The target was a DUF4251 domain-containing protein from Flavihumibacter petaseus, possibly a single domain of it: MAALLLYLGSACGTPKEGSSEAAAANIVALVDSQTYQFTATQMNPQGGRSRILNTLYFVRVDKDKLSVDLPYVGRAYNASIGTSDSPLRFETNTFEQSVKEAKNGGREITIKPSGQNTDVRELFLTIFSNGAGTLNVTSNNRQSISFSGNVSSLPQKK

The starting binder was a 90-residue minibinder: EIEELMRRLRRLMQEIRESAEEDDRERIDQQMQFLENLFEEPEYEEFSEEQLEQILRNLFNQFEGFGLSEEQERELAYLFYELYRYAFAQ

Predicted complex (target, then binder):
């Protein structure tokens, strides 16, 4: 009997037992209050194979502060080198956010940063009620890239 | 043995895909392709037992987010458990 069986083989696994509706409400509350973190666990570049991410990569919304630290693989639209590996890493206090209800109690979130410290035009986050989600990053000068991951509360302050 | 597990997974994913919205269909296909690559091109051999468990758990949660019946959820959990056993019981 592997511990994995108890977790995966049960329709009533501990994370889902009796808490699915409460967990969904908690995730929605975090998003609606603009105090949430999306942690990327898988990178899905266009035209390439998906990759597991083993280090902390995130999009973090803390009211009026947006922090992004994500890897990138893909092509630059106007670069003489044909590809770009510079990470999607920036912070800004100037961004627009809109949130729409999605099916099954989820959320669709559009974030549009402004300013000169990033090539990113839009972060589109689809969050399921269980906290799992998908992020699509659209850039002015590079191919779009997507990530799979999970939404949680912000890390505690030091 | 692995071929039968993957065949059952593809069938289950097709059922889920048929009821999914168009936007979800691409994500389902992408995750299924990732899972196939993980086991058909033995990429799972690069991961520790703990890492593979976490990968499968994350995949399960993604598929669950698309909307699963109780029967589909049980079958997916069973198949993921069997994939885990295949990787580490050998």
């Amino acid at each position: 009997m592997a511990a994995l069986l108890l977790y995966l083989g049960s329709a009533c696994g501990t994370p889902k037992e009796g808490s699915s509706e409460a967990a969904a409400a908690n995730i929605v509350a975090l998003v609606d209050s603009q105090t949430y973190q999306f942690t990327a666990t898988q990178m899905n570049p266009q035209g390439g194979r998906s990759r597991i991410l083993n280090t902390l990569y995130f999009v973090r919304v803390d009211k009026d502060k947006l922090s992004v630290d994500l890897p990138y693989v893909g092509r630059a639209y106007n670069a003489s080198i044909g590809t770009s590996d510079s990470p999607l890493r920036f912070e800004t206090n100037t961004f627009e956010q809109s949130v729409k209800e999605a099916k099954n109690g989820g959320r669709e979130i559009t974030i549009k940063p402004s300013g000169q410290n990033t090539d990113v035009r839009e972060l589109f986050l689809t969050i399921f009620s269980n906290g799992a989600g998908t992020l699509n990053v659209t850039s002015n000068n590079r191919q779009s890239i997507s990530f799979s991951g999970n939404v949680s509360s912000l890390p505690q302050k030091k | 043995e692995i071929e039968e597990l993957m065949r059952r997974l593809r069938r289950l994913m097709q059922e889920i895909r048929e009821s999914a919205e168009e936007d979800d269909r691409e994500r389902i296909d992408q995750q299924m392709q990732f899972l196939e690559n993980l086991f058909e091109e033995p990429e799972y051999e690069e991961f520790s037992e703990e890492q593979l468990e976490q990968i499968l758990r994350n995949l399960f949660n993604q598929f669950e987010g698309f909307g699963l019946s109780e029967e589909q959820e049980r079958e997916l959990a069973y198949l993921f458990y069997e994939l885990y056993r295949y990787a580490f019981a050998q």

The site took in the target's N-terminal helix, with Leu4, Leu5 and Leu8, a set of strands bearing Gln42, Asn44, Lys103 and Phe128, and loop residues including Arg49, Ile52 and Asn130. The binder met it mainly through its second, third and fourth helices. All structures and binding effects described here were computed from models of the interface, and none was measured. Each design was compared with the template, the best sequence up to that point.

The first design carried p.Gln33Arg, and relative to the starting binder its predicted binding improved. Neither side chain at this position in helix 2 held a steady contact with the target. Nearby, binder Gln31 gained a hydrogen bond to target Gln42, so any benefit was probably indirect. This design became the template.

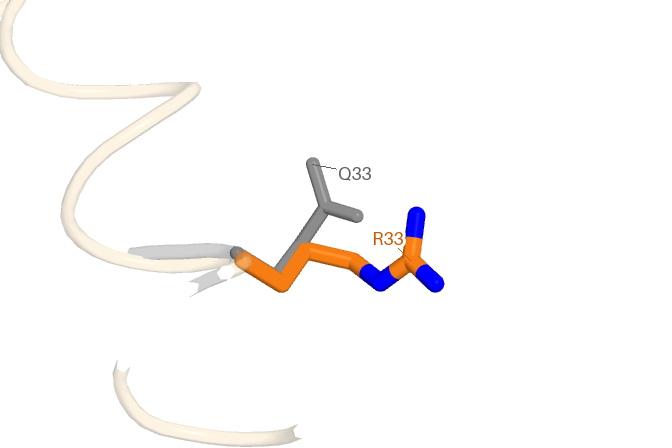
The p.Gln33Arg site, with no target residue close enough to draw; in the close-ups the old side chain is gray, the new one orange and the target blue. Here and below, any dashes link polar atoms that lie close in one sampled model; the text goes by what most predictions agree on, which may be fewer bonds.

The affinity predicted for p.Phe80Gly trailed that of the template by a wide margin. Phe80, in helix 4, had only grazed target Leu8, and glycine made no steady contact. The pose shifted, and the hydrogen bonds from binder Gln31 to target Gln42 and from binder Glu64 to target Asn130 disappeared. Glycine removes bulk and favors helices poorly, so the phenylalanine may have been supporting the binder's own structure.

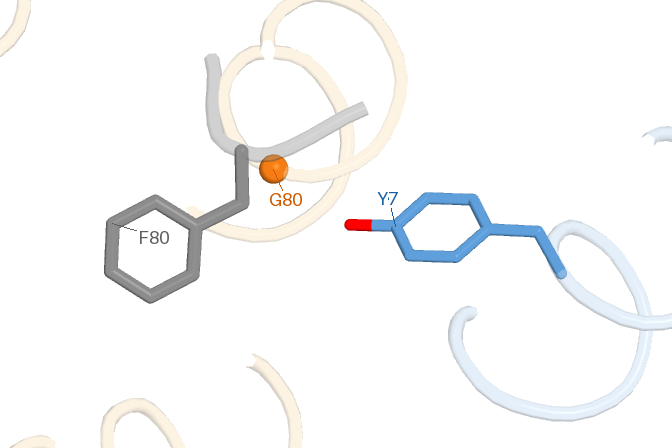
The p.Phe80Gly substitution beside target Tyr7.

Together, p.Phe47Tyr and p.Gln62Ile amounted to a predicted improvement. In a binder loop, Phe47 had rested against target Ile52, which the tyrosine only brushed. In helix 3, Gln62 had hydrogen-bonded to the backbone of target Gly133 and Gly149, whereas isoleucine lay against Gly133 and Ser148. Binder Gln30 and Gln31 also gained hydrogen bonds, to the target's Pro45 backbone and Asn44 respectively. Small strand residues can leave room for a nonpolar side chain, but neither substitution could be credited alone. Both entered the template.

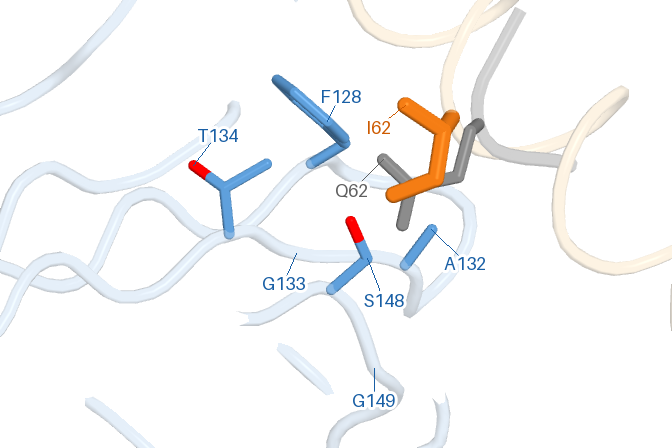
The p.Gln62Ile substitution among target Phe128, Gly133, Ser148 and Gly149.

The reading for p.Phe66Met was a probable loss in affinity. Phe66, at the end of helix 3, had packed against target Phe128 and made a backbone hydrogen bond to target Lys103. Methionine kept the packing but not the bond, and the newly gained bonds of binder Gln30 and Gln31 also lapsed. A rigid ring may have seated this end of the helix better than a flexible chain could.

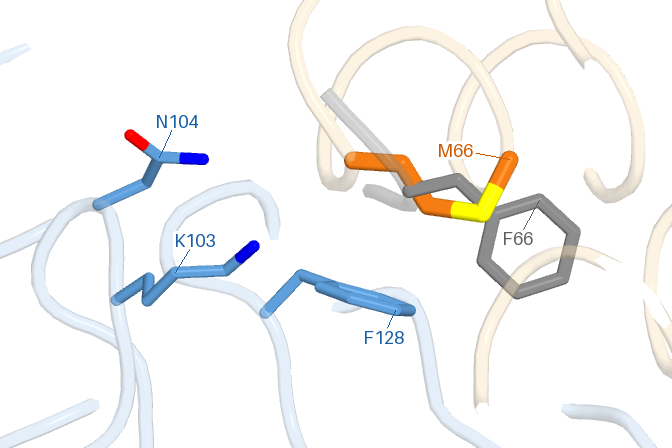
The p.Phe66Met substitution with target Lys103, Asn104 and Phe128.

Adding p.Asn58Met and p.Leu59Val to helix 3 was expected to leave binding about the same. Asn58 had lightly touched target Thr41 and Asn150, and methionine instead packed against target Gln42. Leu59 had just reached Gln42, while the shorter valine had no steady partner. Binder Ile62 also lost its contact with target Gly133. Gains and losses may have cancelled, and the template was retained.

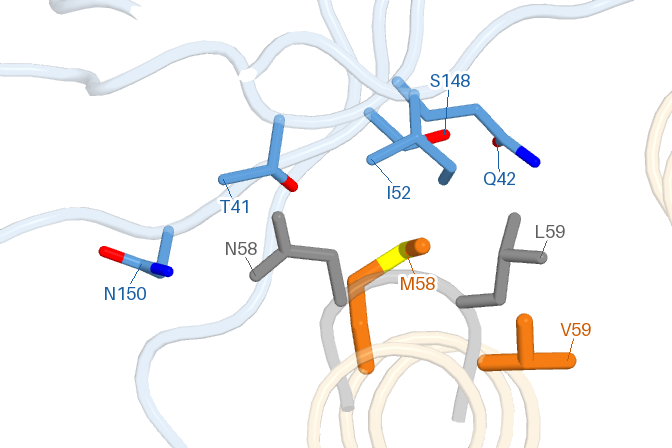
The p.Asn58Met and p.Leu59Val substitutions near target Thr41, Gln42 and Asn150.

The binder bearing p.Asn58Val was predicted to hold the target far less well than the template. No reliable pose emerged, and the loss of asparagine's faint contacts hardly explained so large an effect. Since methionine had been accommodated in the previous pair, nonpolar character alone was an unlikely cause. Valine's branching close to the backbone may have suited this spot poorly.

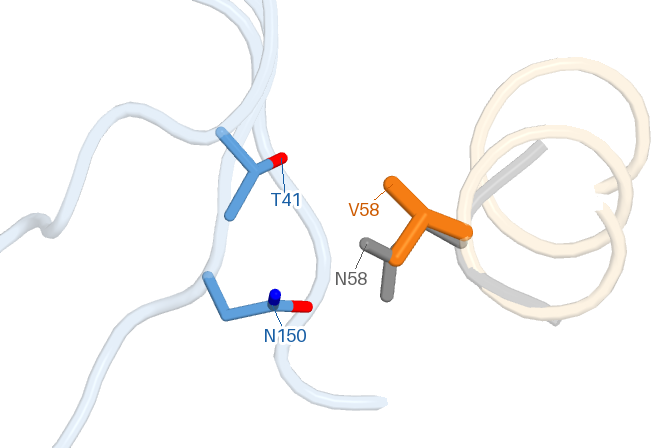
The p.Asn58Val variant laid onto the earlier pose, beside target Thr41 and Asn150.

With p.Gln30His and p.Gly67Tyr, predicted binding deteriorated sharply. Gln30, in helix 2, had lain against target Asn44 and bonded to the Pro45 backbone, while Gly67, in a loop, had skimmed target Asn104. The variant could not be placed with confidence. Histidine might have failed to reproduce the glutamine's geometry, or tyrosine might have strained a turn that needed glycine; the pair did not distinguish these possibilities.

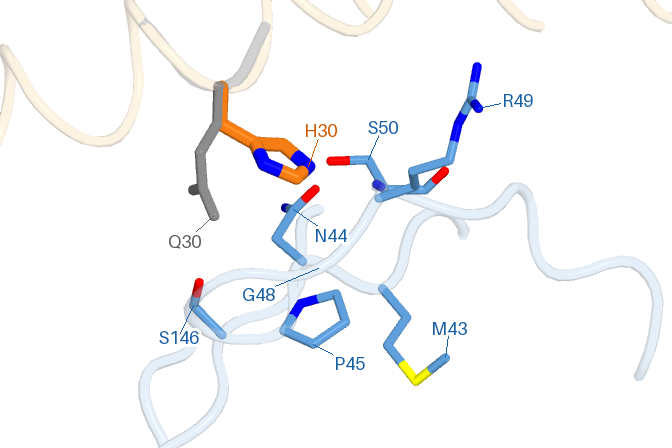
The p.Gln30His substitution laid onto the earlier pose, near target Asn44, Pro45 and Ser146.

The computed affinity conferred by p.Asn61Gln and p.Glu64Ser fell below that of the template. Both helix 3 positions faced target Asn130. The hydrogen bond from position 61 survived, as suited a backbone interaction, but serine scarcely reached the residue to which Glu64 had bonded. The shorter side chain was a plausible cause, although it was not tested alone and binder Gln30 and Gln31 also lost bonds.

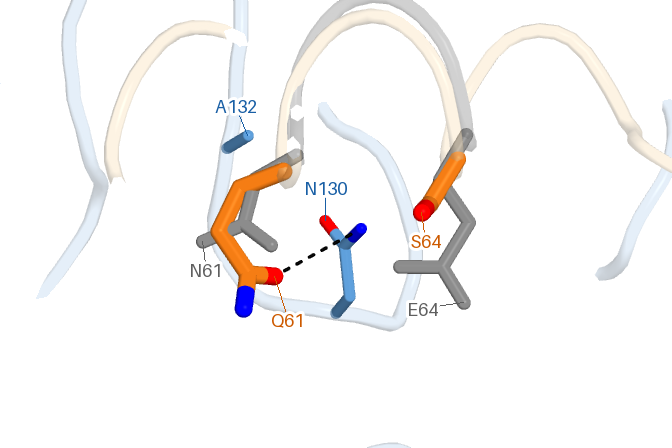
The p.Asn61Gln and p.Glu64Ser substitutions with target Asn130 and Ala132.

The combination of p.Gln30Asn and p.Glu43Ile was a large predicted setback. The pose shifted, and Asn30 bonded to target Ser146 in place of the glutamine's contacts with Asn44 and Pro45. Loop residue Glu43 had formed a salt bridge with target Arg49, whereas uncharged isoleucine merely grazed Ser50 and Arg51. Binder Arg27 also came away from target Thr134. Either the shortened amide or the lost charge could have been responsible.

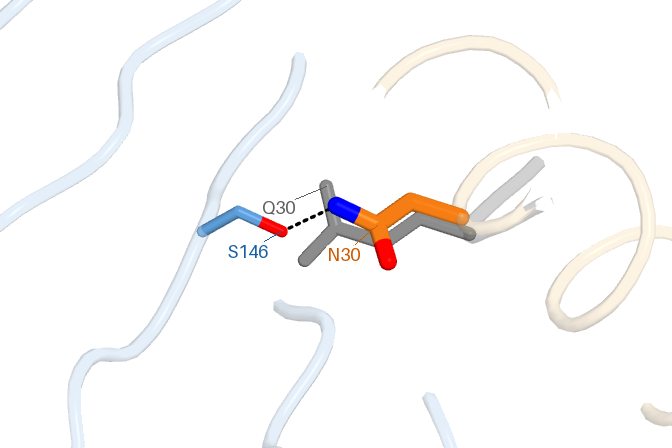
The p.Gln30Asn substitution beside target Ser146, with the old binder laid onto the new pose.

For p.Ile62Leu, the models indicated a probable gain in affinity. Leucine kept the packing against target Ser148 and gave up that against Gly133, while binder Asp24 gained a salt bridge to target Lys103. The bonds from binder Gln30 and Gln31 to target Pro45 and Asn44 were lost, suggesting that they were dispensable. Leucine branches farther from the backbone and favors helices more than isoleucine does, which may have eased the fit. This design became the template.

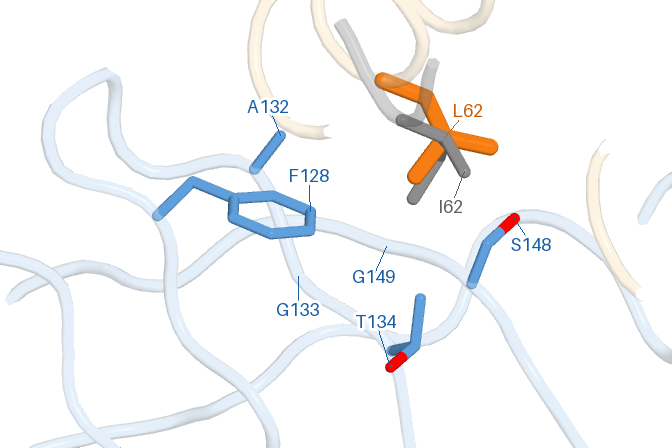
The p.Ile62Leu substitution among target Phe128, Gly133, Ser148 and Gly149.

Introducing p.Arg27Ile was expected to weaken binding. From helix 2, Arg27 had packed against target Thr134 and hydrogen-bonded to the backbone of target Leu135 and Phe147. Isoleucine preserved only the packing, and the bond from binder Phe66 to target Lys103 also vanished. These strands apparently rewarded a long side chain able to donate hydrogen bonds to backbone carbonyls.

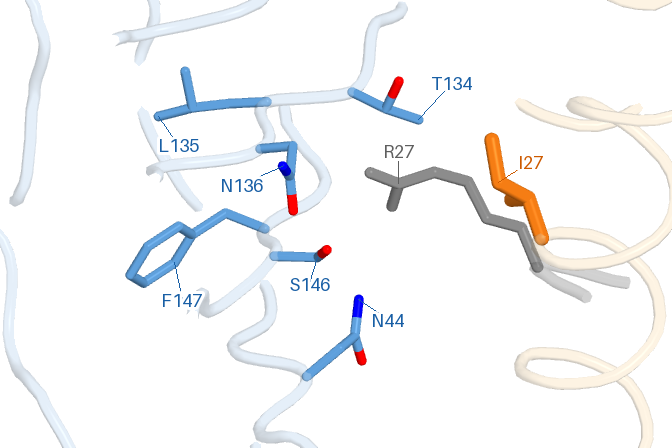
The p.Arg27Ile substitution with target Thr134, Leu135 and Phe147.

The binder bearing p.Arg57Gln was predicted to hold the target about as well as the template. Arg57, in helix 3, had leaned on target Tyr7, while glutamine made only glancing contact with target Leu4. The arginine's packing thus seemed to contribute little, or was offset by a new hydrogen bond from binder Arg27 to target Asn136. The template kept Arg57.

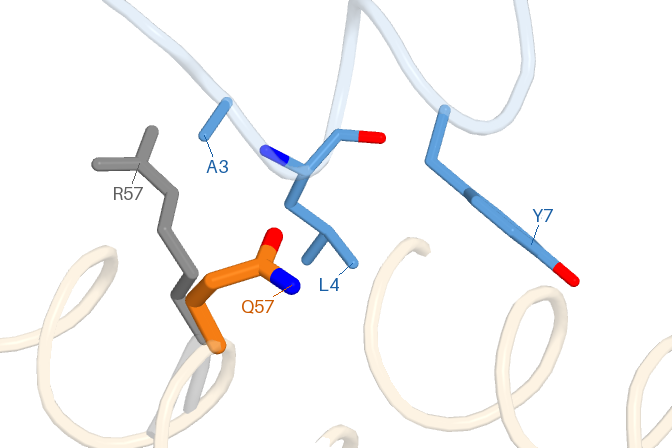
The p.Arg57Gln substitution near target Ala3, Leu4 and Tyr7.

When p.Gln31Glu was combined with p.Arg57Gln, computed binding deteriorated greatly. Gln57 again made only light contact, and since it had been neutral alone, suspicion fell on Glu31 in helix 2. Glutamate retained the hydrogen bond to target Gln42, and binder Tyr84 lost its packing against target Leu4, so the contacts explained little. A negative charge may have been costly to bury among the target's neutral polar groups.

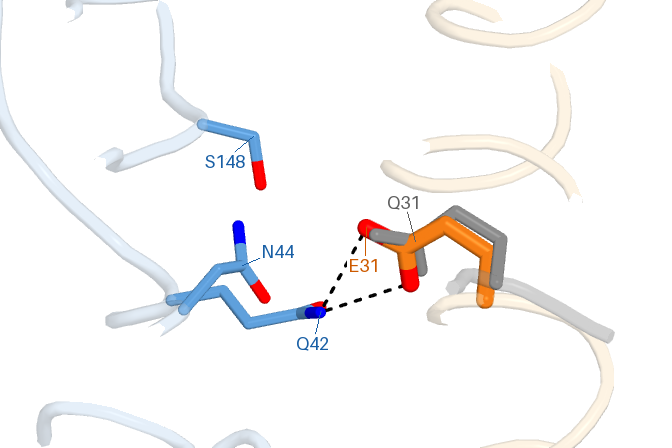
The p.Gln31Glu substitution with target Gln42, Asn44 and Ser148.

The affinity predicted for p.Gln14Arg roughly equalled that of the template. Neither side chain at this helix 1 position engaged the target steadily. Binder Phe60 and Tyr84 lost their packing against target Leu8 and Leu4 respectively, without evident net cost. The substitution was not carried forward.

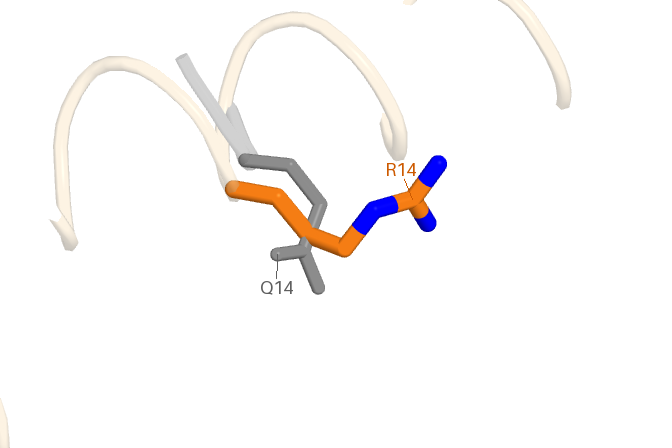
The p.Gln14Arg site, with no target residue close enough to draw.

The p.Leu52Val substitution was a neutral change in the predictions. This helix 3 position had no steady target contact before or after. Binder Glu46 gained a salt bridge to target Arg51 and binder Tyr47 a hydrogen bond to the target's Ile52 backbone, while binder Phe60 left target Leu8. These additions brought no net advantage, and the template stood.

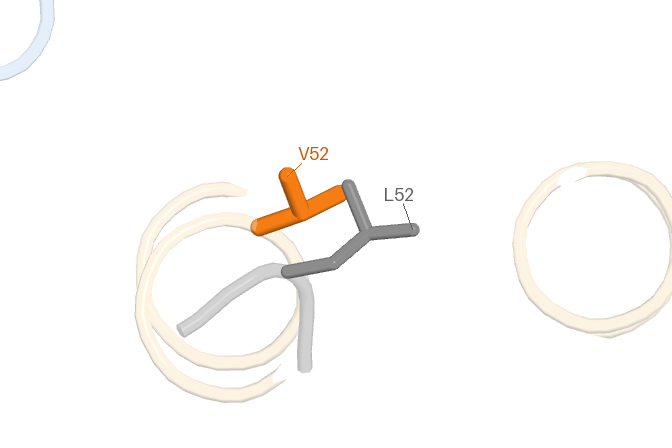
The p.Leu52Val site, with no target residue close enough to draw.

The best design overall was the one made by p.Ile62Leu, which differed from the start by p.Gln33Arg, p.Phe47Tyr and p.Gln62Leu. Its interface was modelled with confidence, and its predicted binding far exceeded that of the starting binder. Its sequence was: EIEELMRRLRRLMQEIRESAEEDDRERIDQQMRFLENLFEEPEYEEYSEEQLEQILRNLFNLFEGFGLSEEQERELAYLFYELYRYAFAQ

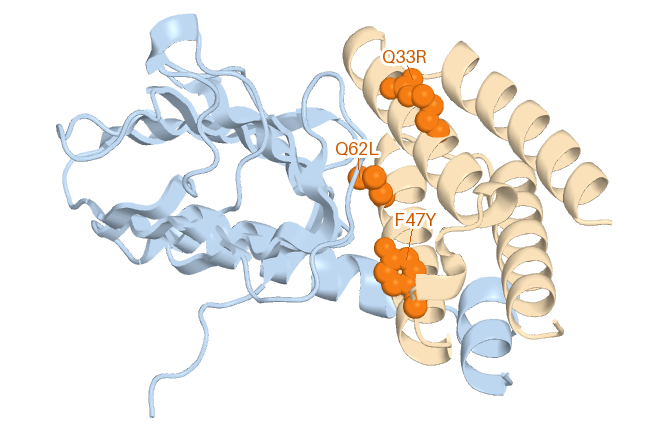
The final complex, with the target pale blue, the binder pale orange and the side chains that differ from the start as orange spheres.

Against the target's strands, the predictions favored a long hydrogen-bond donor at binder position 27, a neutral amide at 31, leucine at 62 against target Ser148, and an aromatic ring at 66 against target Phe128. Arginine at 33 and phenylalanine at 80 appeared to help indirectly. The best model also paired binder Asp24 with target Lys103, binder Glu41 and Glu43 with target Arg49, and binder Glu64 with target Asn130, though these pairings were not tested singly. Nonpolar cover came from binder Phe34, Tyr47 and Ile55 around target Ile52, and from binder Phe60, Tyr81 and Tyr84 along the target's N-terminal helix.

The predictions disfavored glycine at binder position 80, valine at 58, isoleucine at 27, methionine at 66 and, probably, a negative charge at 31. They also counselled caution at 30, 43, 61, 64 and 67, which were changed only in pairs that fared worse. Positions 14, 52 and 57 tolerated the substitutions tried, with no predicted gain.